The antibody Fv considered here covers a largely helical surface of an XRE family transcriptional regulator from Phyllobacteriaceae, where charged and polar side chains border a nonpolar patch. All structures and binding effects described below are inferred by computation, and none has been measured.

Target sequence: MTQHSPRSSAPKSNPMTPATYEDLDVEAIKAVAAGNASESQQKRAIGWIVHKAAMTHDEPFVPGQPDVTAHLTGRMNVGRQILKLVNVPIHLLTKTERKS

Starting Fv: VH: EVKLHQSGAELVNPGASVKISCKAPGYTFTNDKIEWVKQRPGHGLEWIGEINPKKGITNYNEKFKDKATFTADTSSNTAYMQLSSLTSDDSAVYYCAKDDIAYWGQGTTVTVSS VL: DIELTQSPSSMYASLGERVTITCKASQDIDYYLNWFQQKPGKSPKTLIYHTVFLEDGVPSRFSGSGSGQDYSLIISSLEFEDMGIYYCLQFRKSPWTFGGGTKLELK

Numbering is sequential along each chain and follows no antibody scheme. Binder residues are labelled heavy or light, and unlabelled residues belong to the target. Each design is compared with the parent sequence, the best one up to that point.

The first design is heavy D32R + light D30W. Heavy D32, in CDR-H1, only grazes S38 and E39, while light D30, in CDR-L1, forms a salt bridge with K52. The pair is strongly disfavored by the calculation, which finds no reliable binding orientation. Loss of the salt bridge may contribute, but either bulky replacement could be responsible.

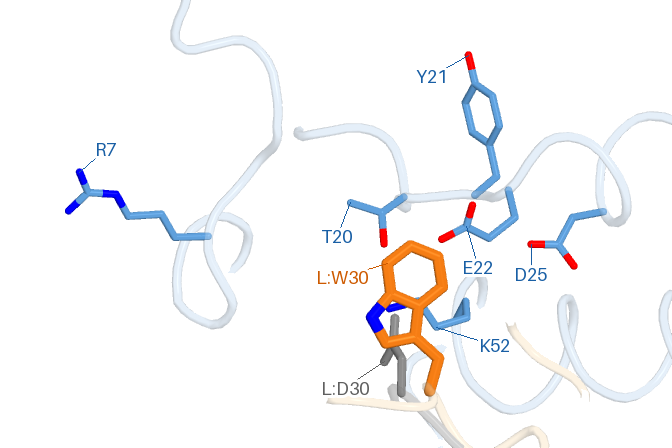
Light D30W near target E22, D25 and K52, with the old side chain gray, the new one orange and target residues blue. These views use one predicted model apiece and draw its polar contacts as dashes; the text follows the consensus of the predictions, so the two can differ.

Heavy D99E + heavy Y103N alters CDR-H3. Heavy D99 hydrogen bonds to the S40 backbone but lies against E39, another acid, and heavy Y103 hydrogen bonds to K43. This design is predicted to bind better and becomes the parent sequence. Heavy E99 holds S40 without crowding E39, while heavy N103 makes little contact. Heavy K33 also no longer sits close to R44. Reduced charge repulsion plausibly outweighs the hydrogen bonds lost to K43 and Q41, although neither mutation is tested alone.

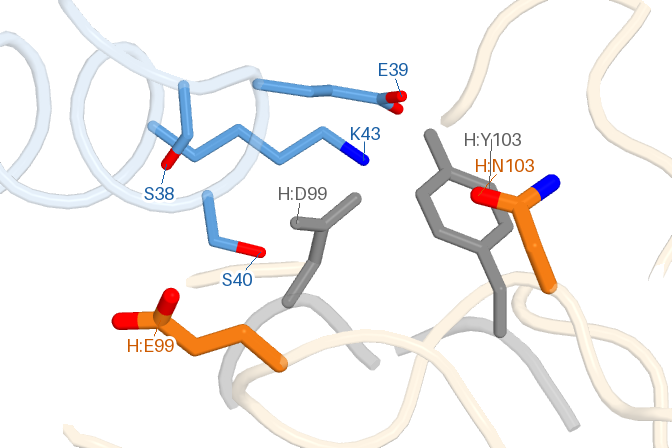
Heavy D99E + heavy Y103N beside target S38, E39, S40 and K43.

In heavy A102N + light Y32F, the CDR-H3 alanine has no lasting contact, and the CDR-L1 tyrosine lies against E22 and hydrogen bonds to D25. The calculation favors the pair, and both mutations are carried forward. Heavy N102 hydrogen bonds to E39, and light F32, lacking the hydroxyl, rests against R44. Nearby, light V52 gains contacts with L83 and N87. The gain may come from the new amide, the rearranged packing or both.

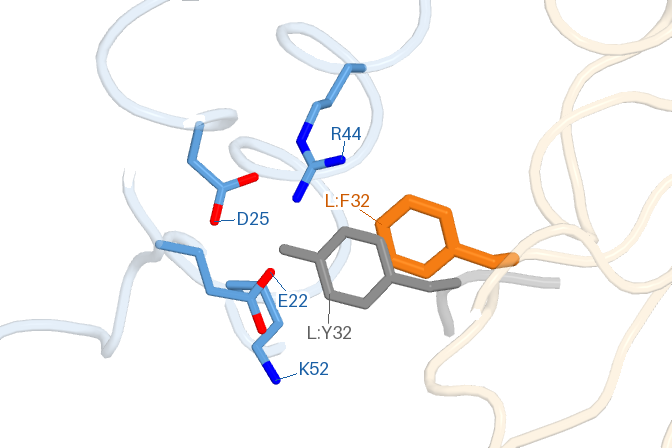
Light Y32F among target E22, D25, R44 and K52.

Heavy D32K + light F32R replaces the aspartate at the edge of S38 and E39 and the ring against R44. Predicted binding is worse. Heavy K32 reaches S38, and light R32 forms salt bridges with E22 and D25 but brings its positive charge close to R44. That repulsion and the loss of the ring may cost more than the salt bridges return.

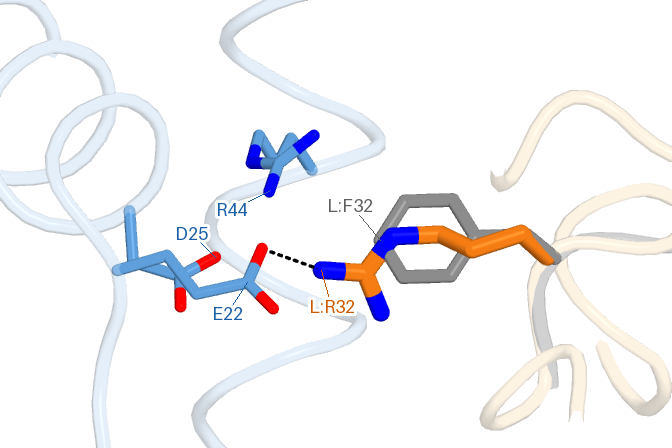
Light F32R with target E22, D25 and R44.

Light F53D + light L54H changes CDR-L2. Light F53 sits on the nonpolar patch of I46, G47, V50, L83 and V86, and light L54 touches N87 and makes a backbone hydrogen bond with it. The design is predicted to bind far worse and cannot be placed reliably on the target. A likely cause is the cost of burying a carboxylate among hydrocarbon side chains, though the histidine may contribute.

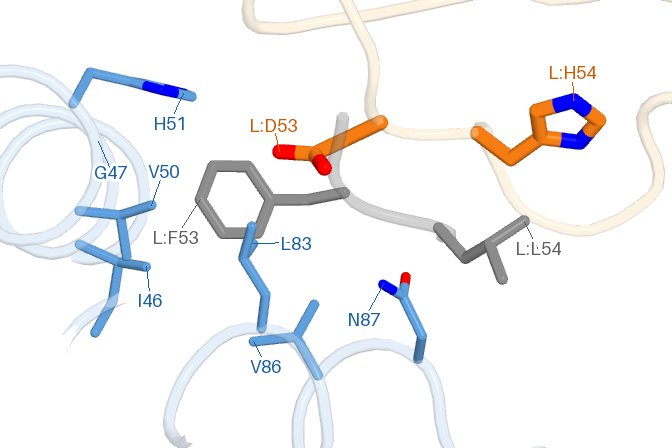
Light F53D + light L54H with target I46, V50, L83, V86 and N87.

Light F53H changes only the ring on that patch. It is disfavored by the calculation. Light H53 still touches V50, L83 and V86 and adds a hydrogen bond to H51, but gives up I46 and G47. A smaller, more polar ring appears to be a poorer cover for this surface, even with the extra bond.

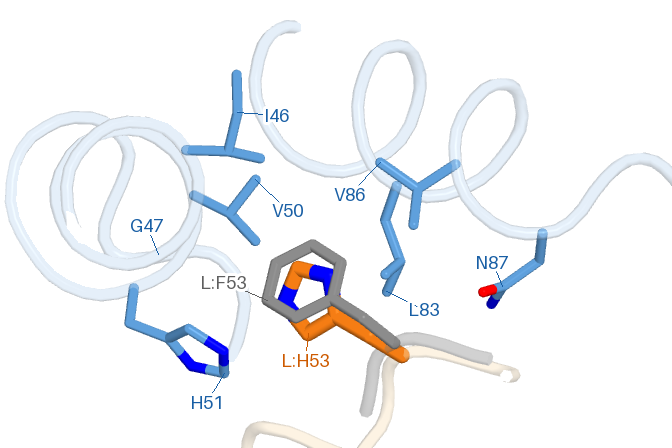
Light F53H with target I46, G47, V50, H51, L83 and V86.

Light F53R + light R92H replaces the same phenylalanine along with a CDR-L3 arginine that pairs with E22 and lies near the like charge of R44. The calculation strongly disfavors this design and yields no dependable complex. Charge on the nonpolar patch is again a reasonable suspect, but its effect cannot be separated from removal of the E22 salt bridge.

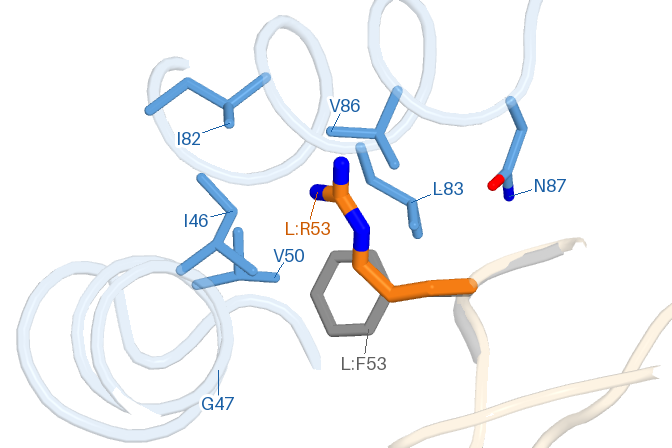
Light F53R, laid onto the pose of the parent sequence, with target I46, V50, L83 and V86.

Light F53L + light L54F swaps the side chains facing the patch and N87. The result is predicted to bind worse. Light F54 preserves the N87 contacts, whereas light L53 reaches I46, L83 and V86 but misses G47 and V50. This suggests that the patch needs the breadth of a phenyl ring as well as its hydrophobicity.

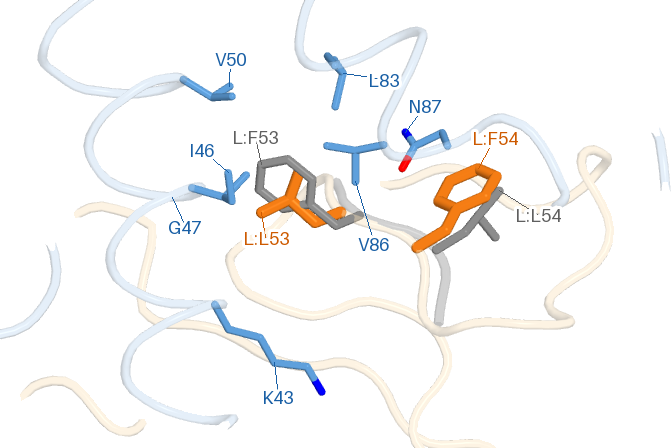
Light F53L + light L54F with target I46, G47, V50, L83, V86 and N87.

In CDR-L1, light Y31R + light F32I replaces a tyrosine lying against H51 and H57 and the phenylalanine on R44. Predicted binding is about the same, so the parent sequence stays. Light R31 keeps the H51 contact and forms a salt bridge with D58, while light I32 scarcely reaches R44. The new charge pair may offset the lost packing.

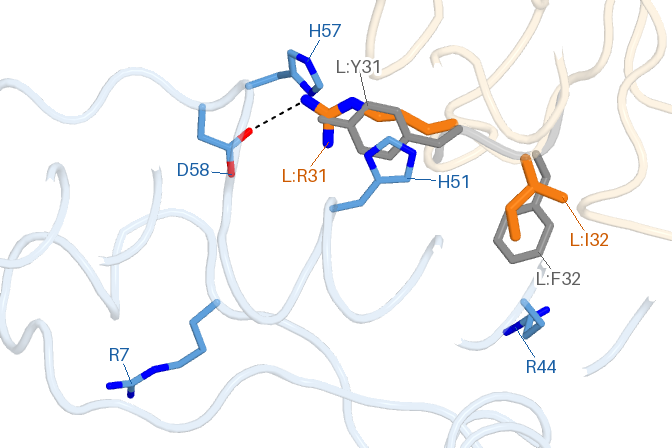
Light Y31R + light F32I near target R44, H51, H57 and D58.

Heavy D32E adds one methylene to the aspartate that skims S38 and E39. The mutation is favored by the calculation and joins the parent sequence. Heavy E32 packs against both residues and hydrogen bonds to the E39 backbone. In addition, heavy Y27 bonds to the A37 backbone and heavy K98 meets E39. The extra reach seems to seat the heavy chain more closely, outweighing the nearness of two acids.

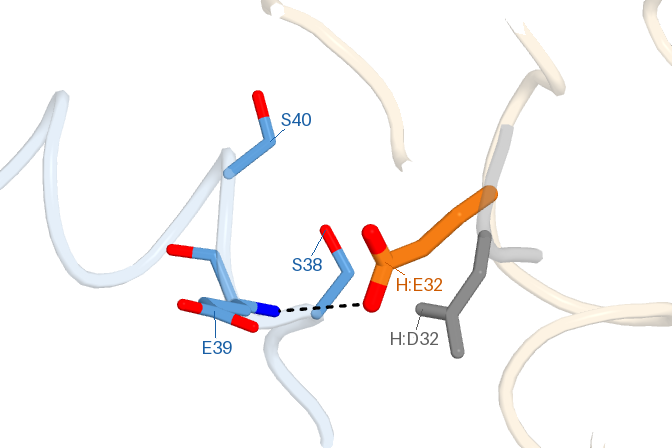
Heavy D32E beside target S38, E39 and S40.

Light Y49E changes a framework tyrosine that rests against K43. This design is predicted to bind worse. Light E49 keeps that contact and adds a salt bridge to K43, yet the heavy chain loses its newly gained contacts from heavy Y27 to A37, heavy E32 to S38 and heavy K98 to E39. A locally attractive charge pair may thus disturb the fit elsewhere.

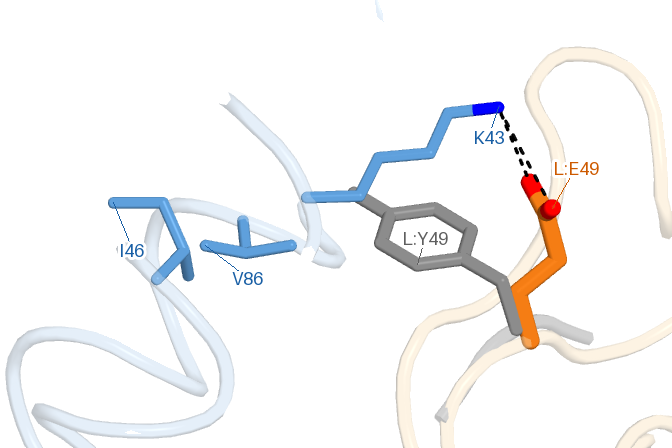
Light Y49E with target K43, I46 and V86.

Heavy N102R + light R92N replaces the asparagine, which in the current parent sequence hydrogen bonds to K43, and the arginine paired with E22. Predicted binding is far worse, and no trustworthy orientation emerges. An arginine beside K43 could be repelled and the E22 salt bridge is removed, but there are no modelled contacts to distinguish these causes.

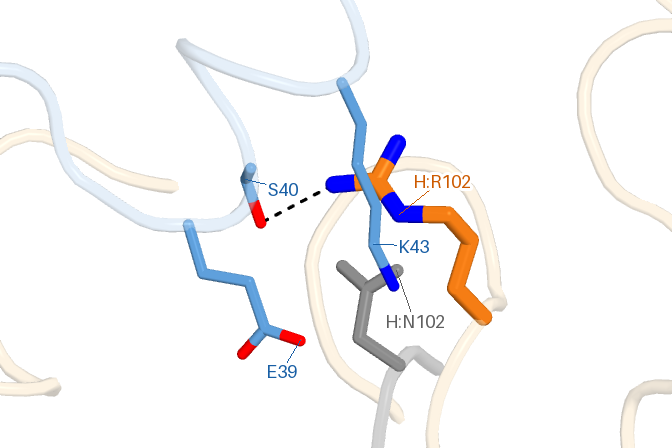
Heavy N102R near target E39, S40 and K43.

Heavy N102M + light V52W changes that same K43 partner and a CDR-L2 valine that touches H51 and L83 and makes a backbone hydrogen bond with N87. The pair is strongly disfavored by the calculation. Heavy M102 touches K43 without a hydrogen bond. Light W52 gains a bond to H57, but both it and light L54 lose hold of N87. The large indole may displace the loop, adding to the loss at K43.

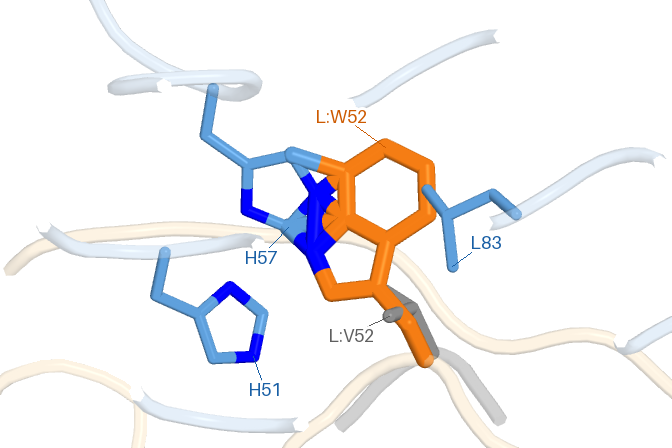
Light V52W with target H51, H57 and L83.

Light L54I moves the branch point of the side chain next to N87. The calculation shows no clear preference, and the leucine is retained. Light I54 makes the same contacts, as might be expected where the hydrogen bond involves the backbone.

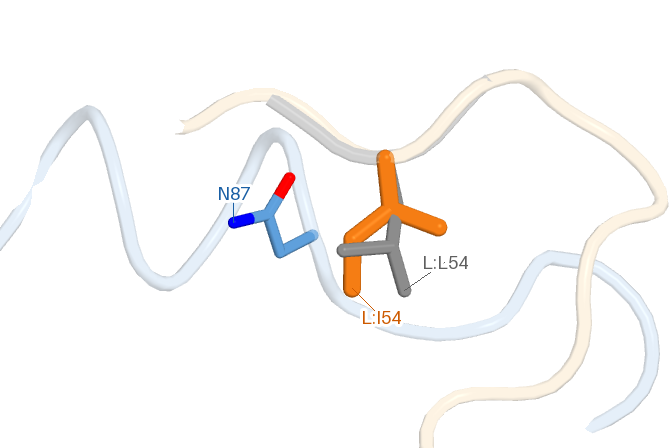
Light L54I beside target N87.

Light F32S + light Y49F alters the rings that lie against R44 and K43, respectively. The design is predicted to bind worse. Light F49 still meets K43, but light S32 makes no stable contact, and the heavy chain loses contacts with A37, E39 and S40. Uncovering R44 is a plausible cause, though the missing tyrosine hydroxyl may also matter, since both designs that replace light Y49 lose heavy chain contacts.

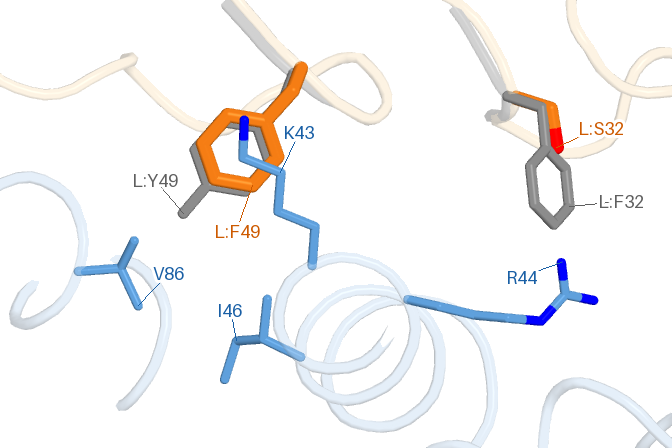
Light F32S + light Y49F with target K43, R44, I46 and V86.

The best design overall carries heavy D32E + heavy D99E + heavy A102N + heavy Y103N + light Y32F. It is predicted to bind far better than the starting Fv, and its interface is modelled with confidence.

Final Fv: VH: EVKLHQSGAELVNPGASVKISCKAPGYTFTNEKIEWVKQRPGHGLEWIGEINPKKGITNYNEKFKDKATFTADTSSNTAYMQLSSLTSDDSAVYYCAKEDINNWGQGTTVTVSS VL: DIELTQSPSSMYASLGERVTITCKASQDIDYFLNWFQQKPGKSPKTLIYHTVFLEDGVPSRFSGSGSGQDYSLIISSLEFEDMGIYYCLQFRKSPWTFGGGTKLELK

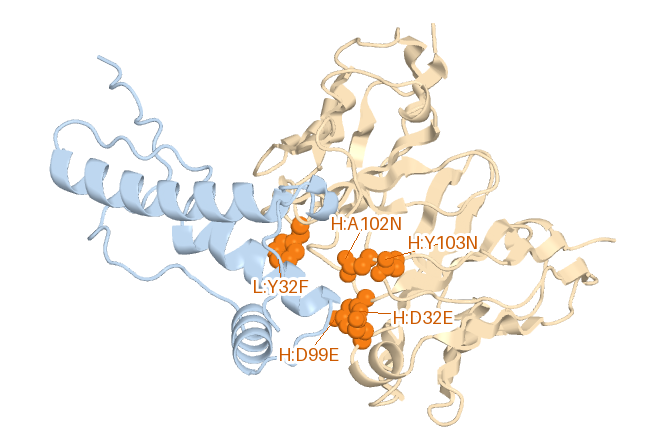
The whole final complex, with the target pale blue, the binder pale orange and side chains that differ from the start shown as orange spheres.

Against this target, the predictions favor a broad nonpolar ring at light 53, covering I46, G47, V50, L83 and V86. Its neighbors are best left able to make backbone bonds with N87, with a compact valine at light 52 and leucine or isoleucine at light 54. Phenylalanine at light 32 and tyrosine at light 49 suit the long side chains of R44 and K43. Light D30, light E55 and light R92 supply salt bridges to K52, K43 and E22, though none is tested alone.

On the heavy chain, the predictions favor polar groups that reach the stretch from A37 to K43. The clearest case is glutamate at heavy 32, while glutamate at heavy 99 and asparagine at heavy 102 have support only as members of pairs. The calculations argue against charge on the nonpolar patch and, less directly, against bulk at light 52 or new positive charge at heavy 32, heavy 102 and light 32. A new salt bridge is not enough to improve predicted binding when it costs packing or unsettles the rest of the interface.